Interviewer: The target is a Miro domain-containing protein from Protostomia: MVAFGSTQRKNVRILLVGDQGVGKTSLILSLVSEEFPEDVPPKAEEITIPANVTPEQVPTNIVDYSSTEQSDDILKEEIVKAHVICIVYAIDDEDSLERITTHWLPRIRGAVGEDQPQKPVVLVGNKVDLVDYSTINTVLGIMERFSEVESCVECSAKTLHNISEMFYYAQKAVLHPTSPLYIMEEQDVIIH

The starting minibinder is: MEKYTIEIGDYVATLKRVGNFYEQIIYRVSKSGKRKLRVMDMIHAENFEEAKKEFFESVEFALR

Designer: All structures and outcomes here are computed predictions, not measurements, and real binding may differ.

Interviewer: In the first round, does Y27F/R38K/F61H tend to improve or spoil binding?

Designer: It is predicted to spoil it badly, so the starting design remains our template. There, Arg38 hydrogen-bonds to target Asn162 and forms a salt bridge with Glu165, Phe61 rests on target Ser164, Glu165 and Tyr168, and Tyr27 has no lasting contact. The variant cannot be placed reliably, and no single replacement can be blamed.

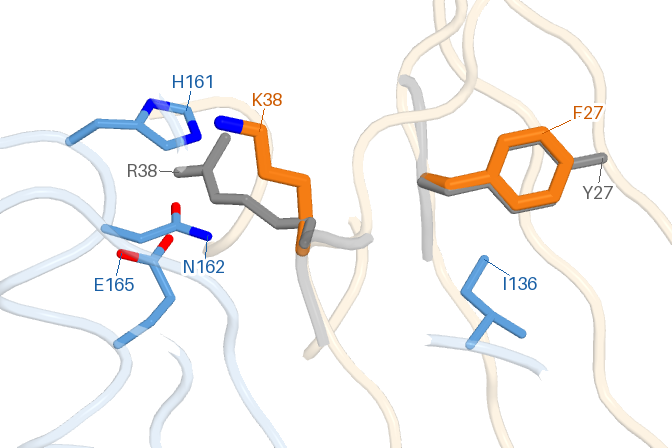
R38K and Y27F, overlaid on the earlier pose near target Asn162 and Glu165, with old side chains gray, new ones orange and target residues blue. Throughout, dashed lines are the polar contacts of just the one model drawn; the text goes by what most predictions agree on, which may be fewer bonds.

Interviewer: If K36W goes in, what happens to binding?

Designer: Predicted binding increases, and this becomes the template. Lys36, on the binder's fourth strand, hydrogen-bonds to the backbone of target Val128 and Val131. Tryptophan lies against Val128 instead, which suggests that covering this nonpolar side chain is worth more than those bonds.

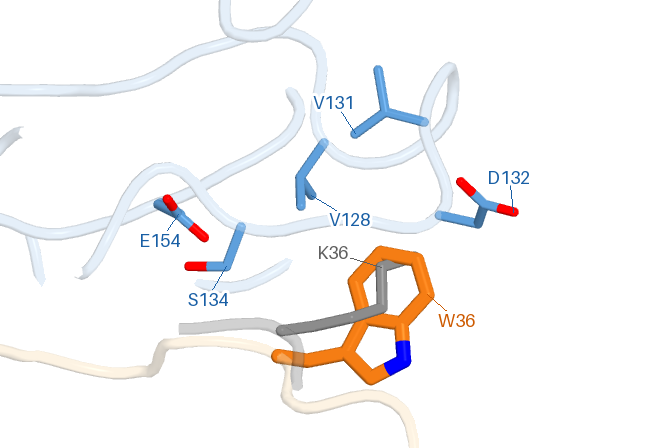
K36W beside target Val128 and Val131.

Interviewer: Quick check on I25R: gain, loss, or wash?

Designer: A large predicted loss. Ile25, on the binder's third strand, touches target Ile136, and with arginine no dependable binding arrangement emerges. A charged group is probably hard to accommodate against that hydrophobic residue.

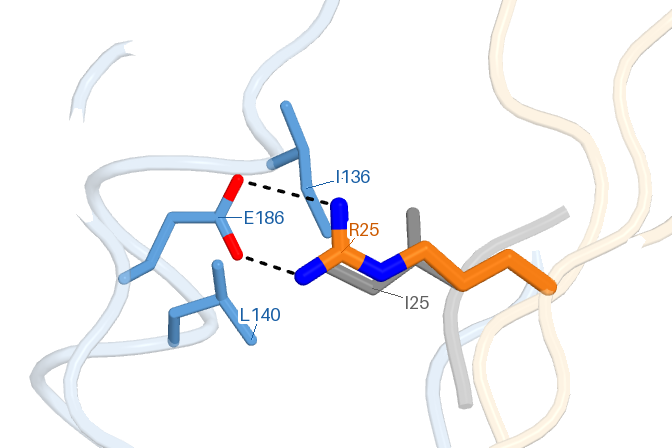
I25R near target Ile136 and Leu140.

Interviewer: Should L37V/E57L/F61M be avoided?

Designer: Yes, modelled binding drops sharply. In the template, strand residue Leu37 leans on target Glu154. On the binder's helix, Phe61 covers target Ser164, Glu165 and Tyr168, while Glu57 has no consistent partner. The variant's placement is too uncertain for contacts to explain the drop.

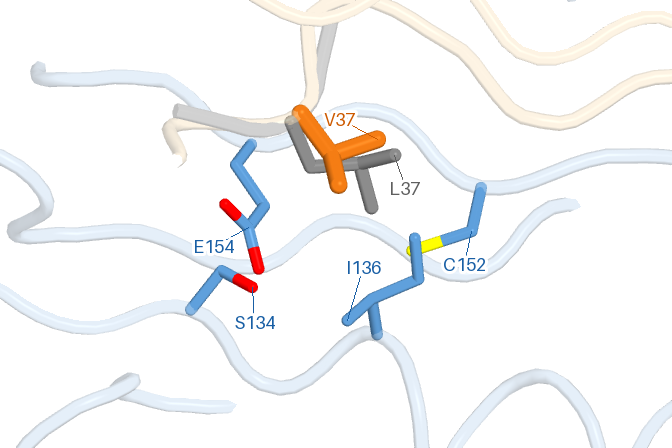
L37V near target Ile136 and Glu154.

Interviewer: Would M40A/D41M/H44Y compromise the binder's hold?

Designer: Unlikely; the hold is predicted to tighten, and all three enter the template. On the fourth strand, Ala40 gives up methionine's contacts with target Ile136, Val139, Leu140 and Met143 but keeps the backbone bond to Cys152. Met41 trades aspartate's salt bridge to target Lys172 for packing against it and Glu150, still touching Ser151 and Tyr169. In the following loop, Tyr44 loses histidine's hydrogen bond to target Glu150, bonds through its backbone to Thr178 and reaches Ser179. The new packing may outweigh the losses, but the credit cannot be divided.

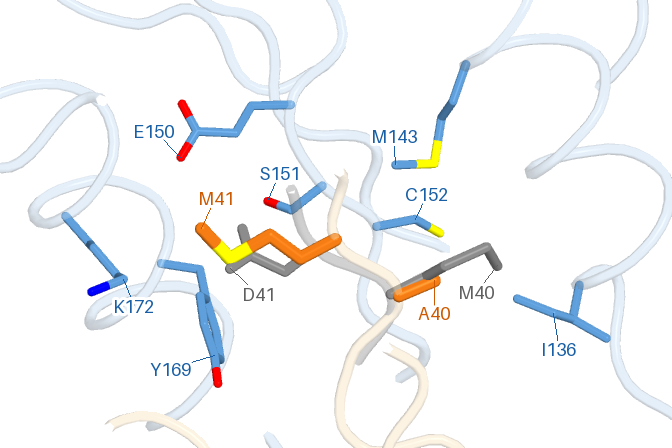
M40A and D41M with target Met143, Cys152, Tyr169 and Lys172.

Interviewer: What would you expect S58N to do to binding strength, if anything?

Designer: I expect it to weaken binding, so serine stays. Ser58, on the binder's helix, hydrogen-bonds to target Tyr169. Asparagine loses that bond and only grazes target Lys172, and binder Arg38 loses a hydrogen bond to target Asn162. The short hydroxyl seems to fit this spacing better than an amide.

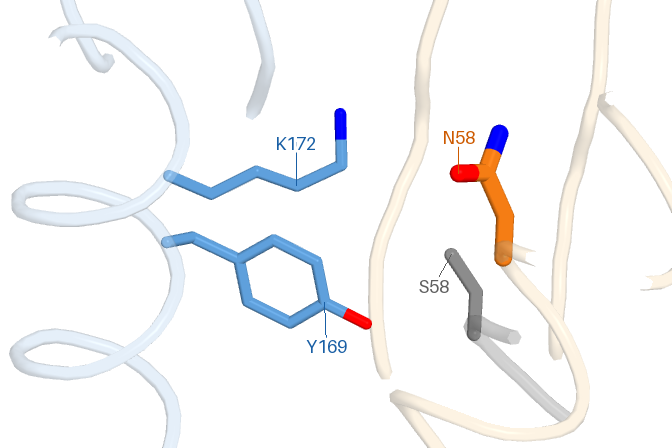
S58N with target Tyr169 and Lys172.

Interviewer: Does F61Q tend to improve or spoil binding?

Designer: It improves it in the prediction and joins the template. Glutamine gives up phenylalanine's contact with target Ser164, stays against Glu165 and Tyr168, and adds a hydrogen bond to Glu165. An amide plausibly suits that carboxylate better than a nonpolar ring does. Binder Tyr44 also gains contact with target Pro180.

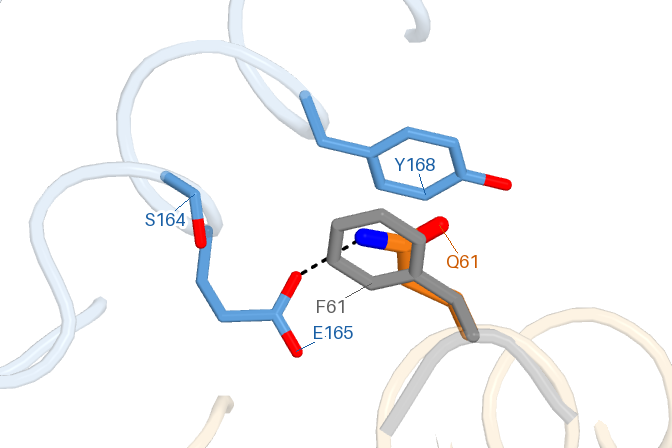
F61Q with target Ser164, Glu165 and Tyr168.

Interviewer: Suppose a round introduces L37Y. What happens to binding?

Designer: Computed binding decreases steeply. Leu37 nestles against target Ile136 and Glu154, its backbone bonded to Asn162, whereas tyrosine merely brushes Asn162. The binder shifts, and its Lys34, Trp36 and Arg38 all lose contacts. The ring is probably too bulky here.

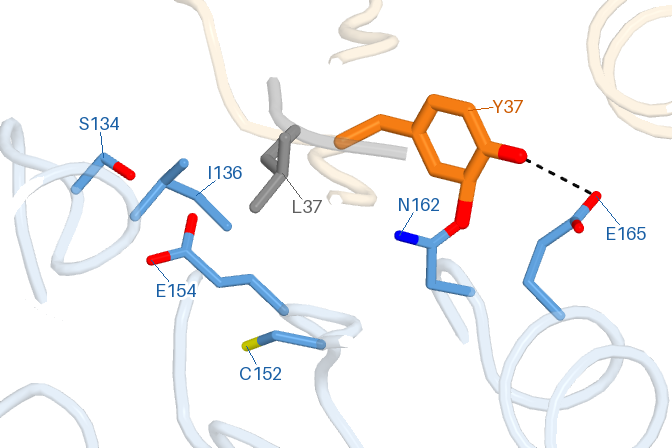
L37Y among target Ile136, Glu154 and Asn162.

Interviewer: And E46F: gain, loss, or wash?

Designer: A predicted wash, leaving the template unchanged. Glu46 sits in a binder loop with no regular target contact, and phenylalanine only skims target Leu181, apparently too lightly to matter.

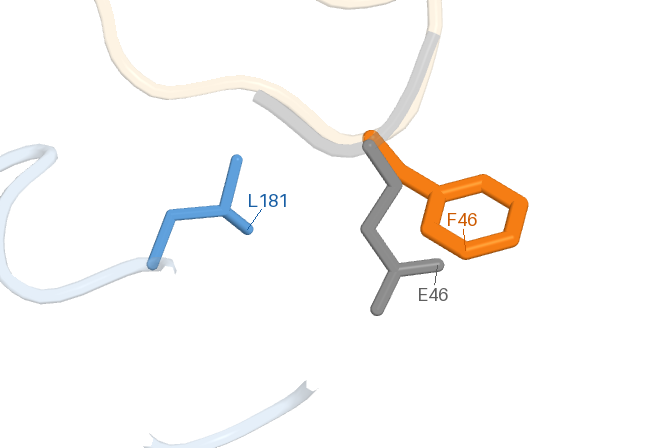
E46F near target Leu181.

Interviewer: Should N20R be avoided?

Designer: Not necessarily; it is modelled as neutral and is not kept. At this binder loop position neither asparagine nor arginine engages the target consistently, so the added charge finds no partner there.

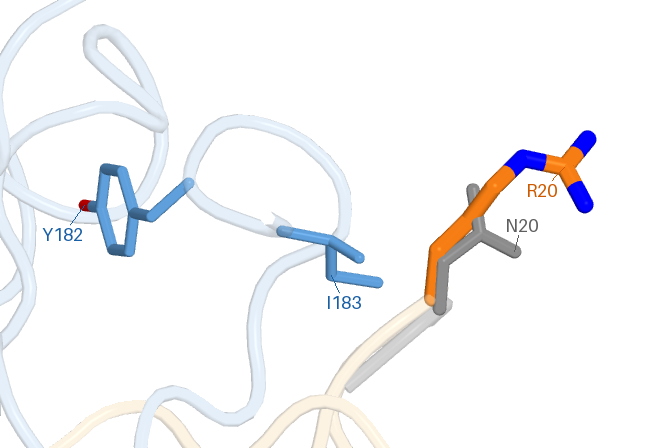
N20R with target Tyr182 and Ile183.

Interviewer: Would N20V compromise the hold?

Designer: Unlikely; the predicted hold stays about the same, and Asn20 remains. Valine makes no lasting contact either, which suggests that this position lies outside the working interface.

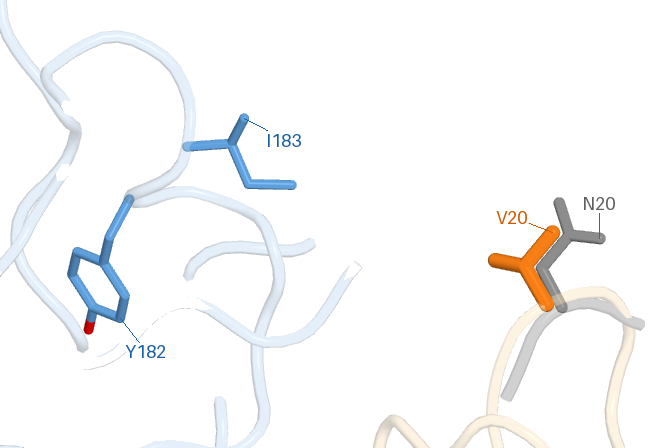
N20V with target Tyr182 and Ile183.

Interviewer: What would you expect F21H to do to binding strength?

Designer: Next to nothing, by the prediction, so the template stands. Phe21, on the binder's third strand, lies against target Glu144. Histidine hydrogen-bonds to that glutamate instead, seemingly an even trade.

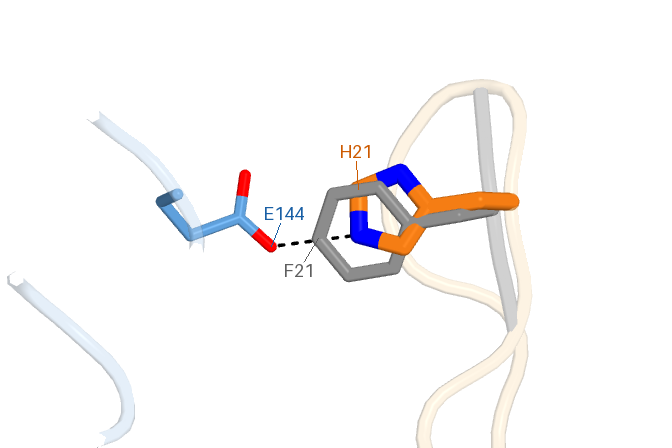
F21H beside target Glu144.

Interviewer: Does R38L/M42L/Y44F improve or spoil binding?

Designer: It is expected to spoil it severely, with no trustworthy placement on the target. In the template, Arg38 bonds to target Asn162 and touches Glu165, Met42 meets target Met143, and Tyr44 lies along target Thr178 to Pro180. Leucine cannot make arginine's side-chain hydrogen bond, which may contribute, but this round does not isolate it.

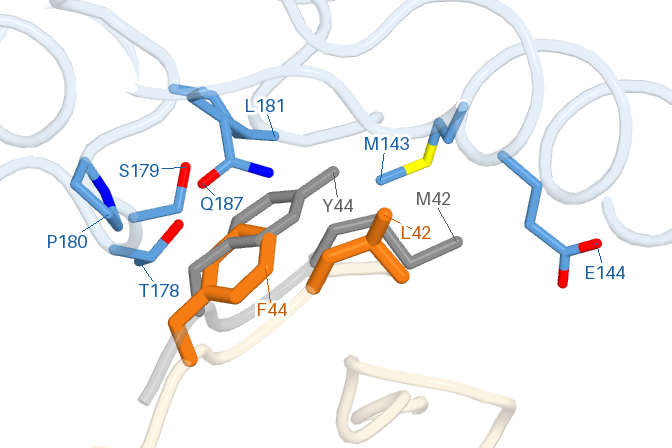
Y44F and M42L near target Met143, Thr178 and Pro180.

Interviewer: With L37P/M42A/Y44H, what happens to binding?

Designer: Predicted binding decreases. Pro37 keeps target Ile136 but exchanges Glu154 and Asn162 for Ser134. Ala42 loses target Met143, though its backbone still bonds to Glu150 and now to Thr178. His44 no longer reaches target Pro180. The binder also shifts, moving its Trp36 from target Val128 and His161 to Asp132 and Tyr133. Lost packing or proline's constraint on the strand could each be responsible.

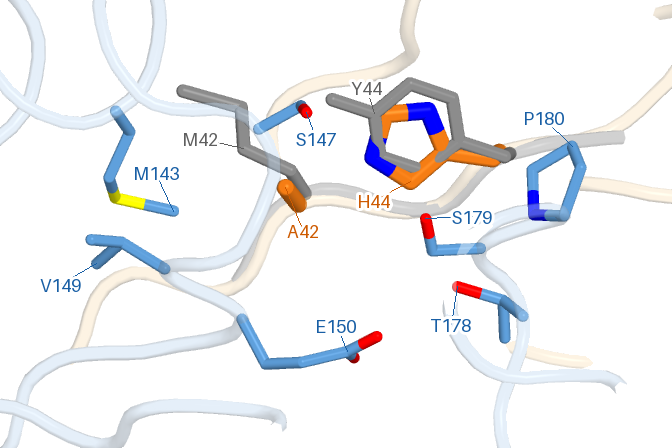
Y44H and M42A with target Met143, Glu150, Thr178 and Pro180.

Interviewer: Quick check on F21Y: gain, loss, or wash?

Designer: A wash, as modelled, so Phe21 stays. Tyrosine makes only glancing contact with target Glu144, where phenylalanine rests against it. Together with histidine, that suggests little depends on which ring sits here.

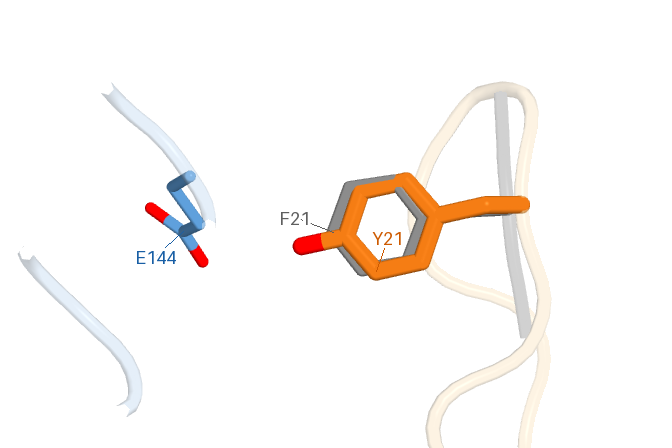
F21Y beside target Glu144.

Interviewer: Should Q61M be avoided?

Designer: Yes, predicted binding drops. Methionine still touches target Tyr168 but loses both the packing and the hydrogen bond with Glu165. Since the two side chains are similar in length, glutamine's polar tip is the likely advantage.

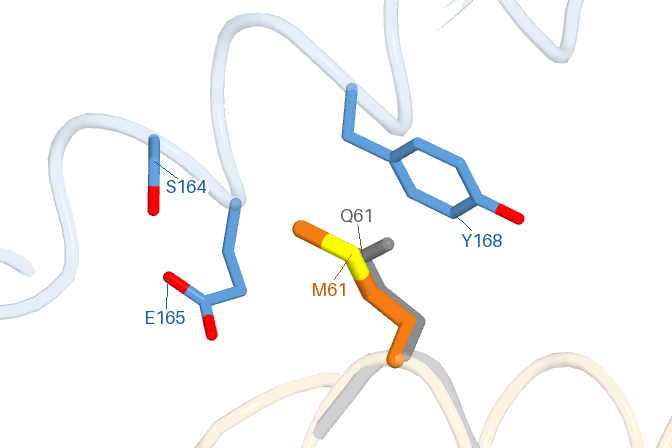
Q61M with target Glu165 and Tyr168.

Interviewer: Would K34L compromise the hold?

Designer: Yes, the modelled hold loosens. Lys34, on the binder's fourth strand, hydrogen-bonds to the backbone of target Val131 and lies against Asp132. Leucine keeps only the Asp132 contact, and binder Trp36 comes off target Val128. The lysine's amino group may pin this end of the strand.

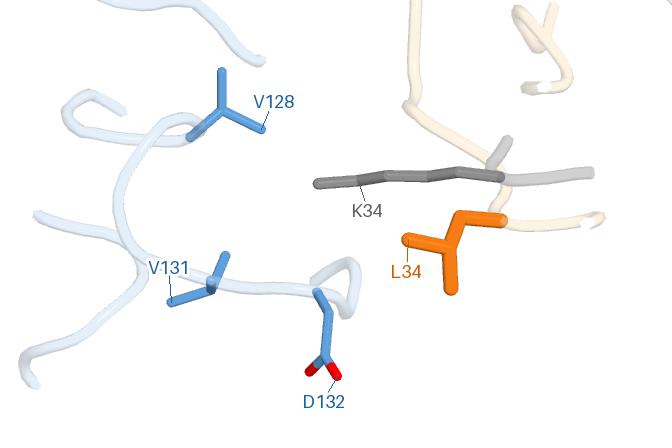
K34L with target Val128, Val131 and Asp132.

Interviewer: What would you expect Y44W to do to binding strength?

Designer: I expect essentially no change, and tyrosine stays. Tryptophan keeps the same backbone bond to target Thr178 and the same packing along Thr178, Ser179 and Pro180, so the larger ring appears to add nothing.

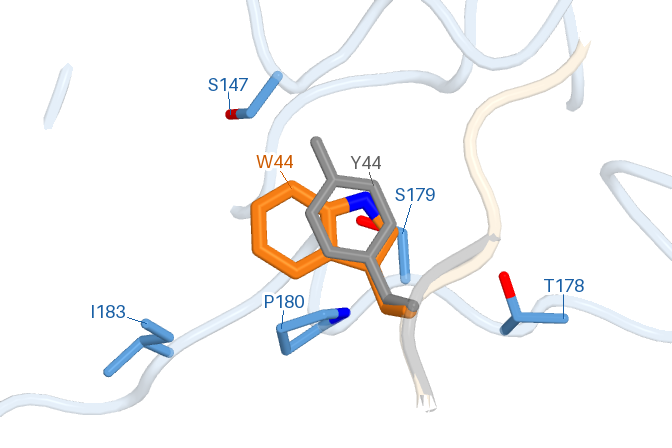
Y44W against target Thr178, Ser179 and Pro180.

Interviewer: Which design comes out best overall?

Designer: The one carrying K36W/M40A/D41M/H44Y/F61Q, predicted with a confident interface and far better binding than the start: MEKYTIEIGDYVATLKRVGNFYEQIIYRVSKSGKRWLRVAMMIYAENFEEAKKEFFESVEQALR

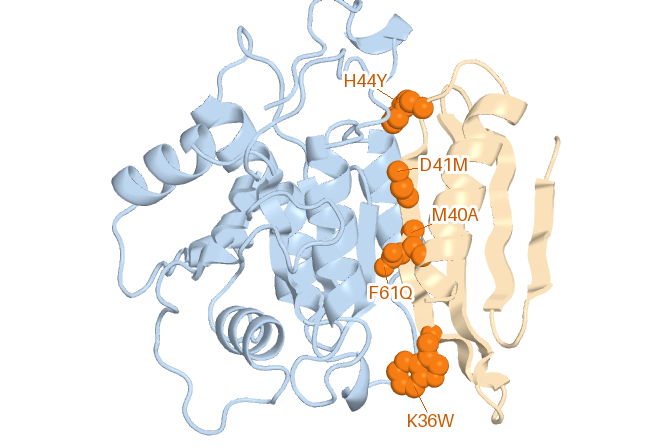
The final complex, with the target pale blue, the binder pale orange and side chains that differ from the start as orange spheres.

Interviewer: So what does this target want from a binder?

Designer: The predictions favor a strand whose backbone, at binder positions 40 and 42, pairs with target Cys152 and Glu150. Along it they favor Lys34 bonding to the target backbone, Trp36 covering target Val128, and Leu37 fitted against target Ile136 and Glu154. Arg38 bonding to target Asn162, small Ala40, and Met41 and Met42 for packing belong to the best design too, though they are only varied in groups. Binder Val39, never varied, meets target Val153 and Tyr169.

On the binder's helix, they favor well-placed polar groups: Ser58 for target Tyr169 and Gln61 for target Glu165, while binder Glu54 and Glu57 form salt bridges with target Lys172. Tyrosine or tryptophan at binder position 44 suits the target loop from Thr178 to Pro180.

They disfavor arginine at binder position 25, a bulky ring at 37, and replacements that remove the side-chain hydrogen bonds at 34, 58 or 61. The changes tried at 20, 21 and 46 make little predicted difference.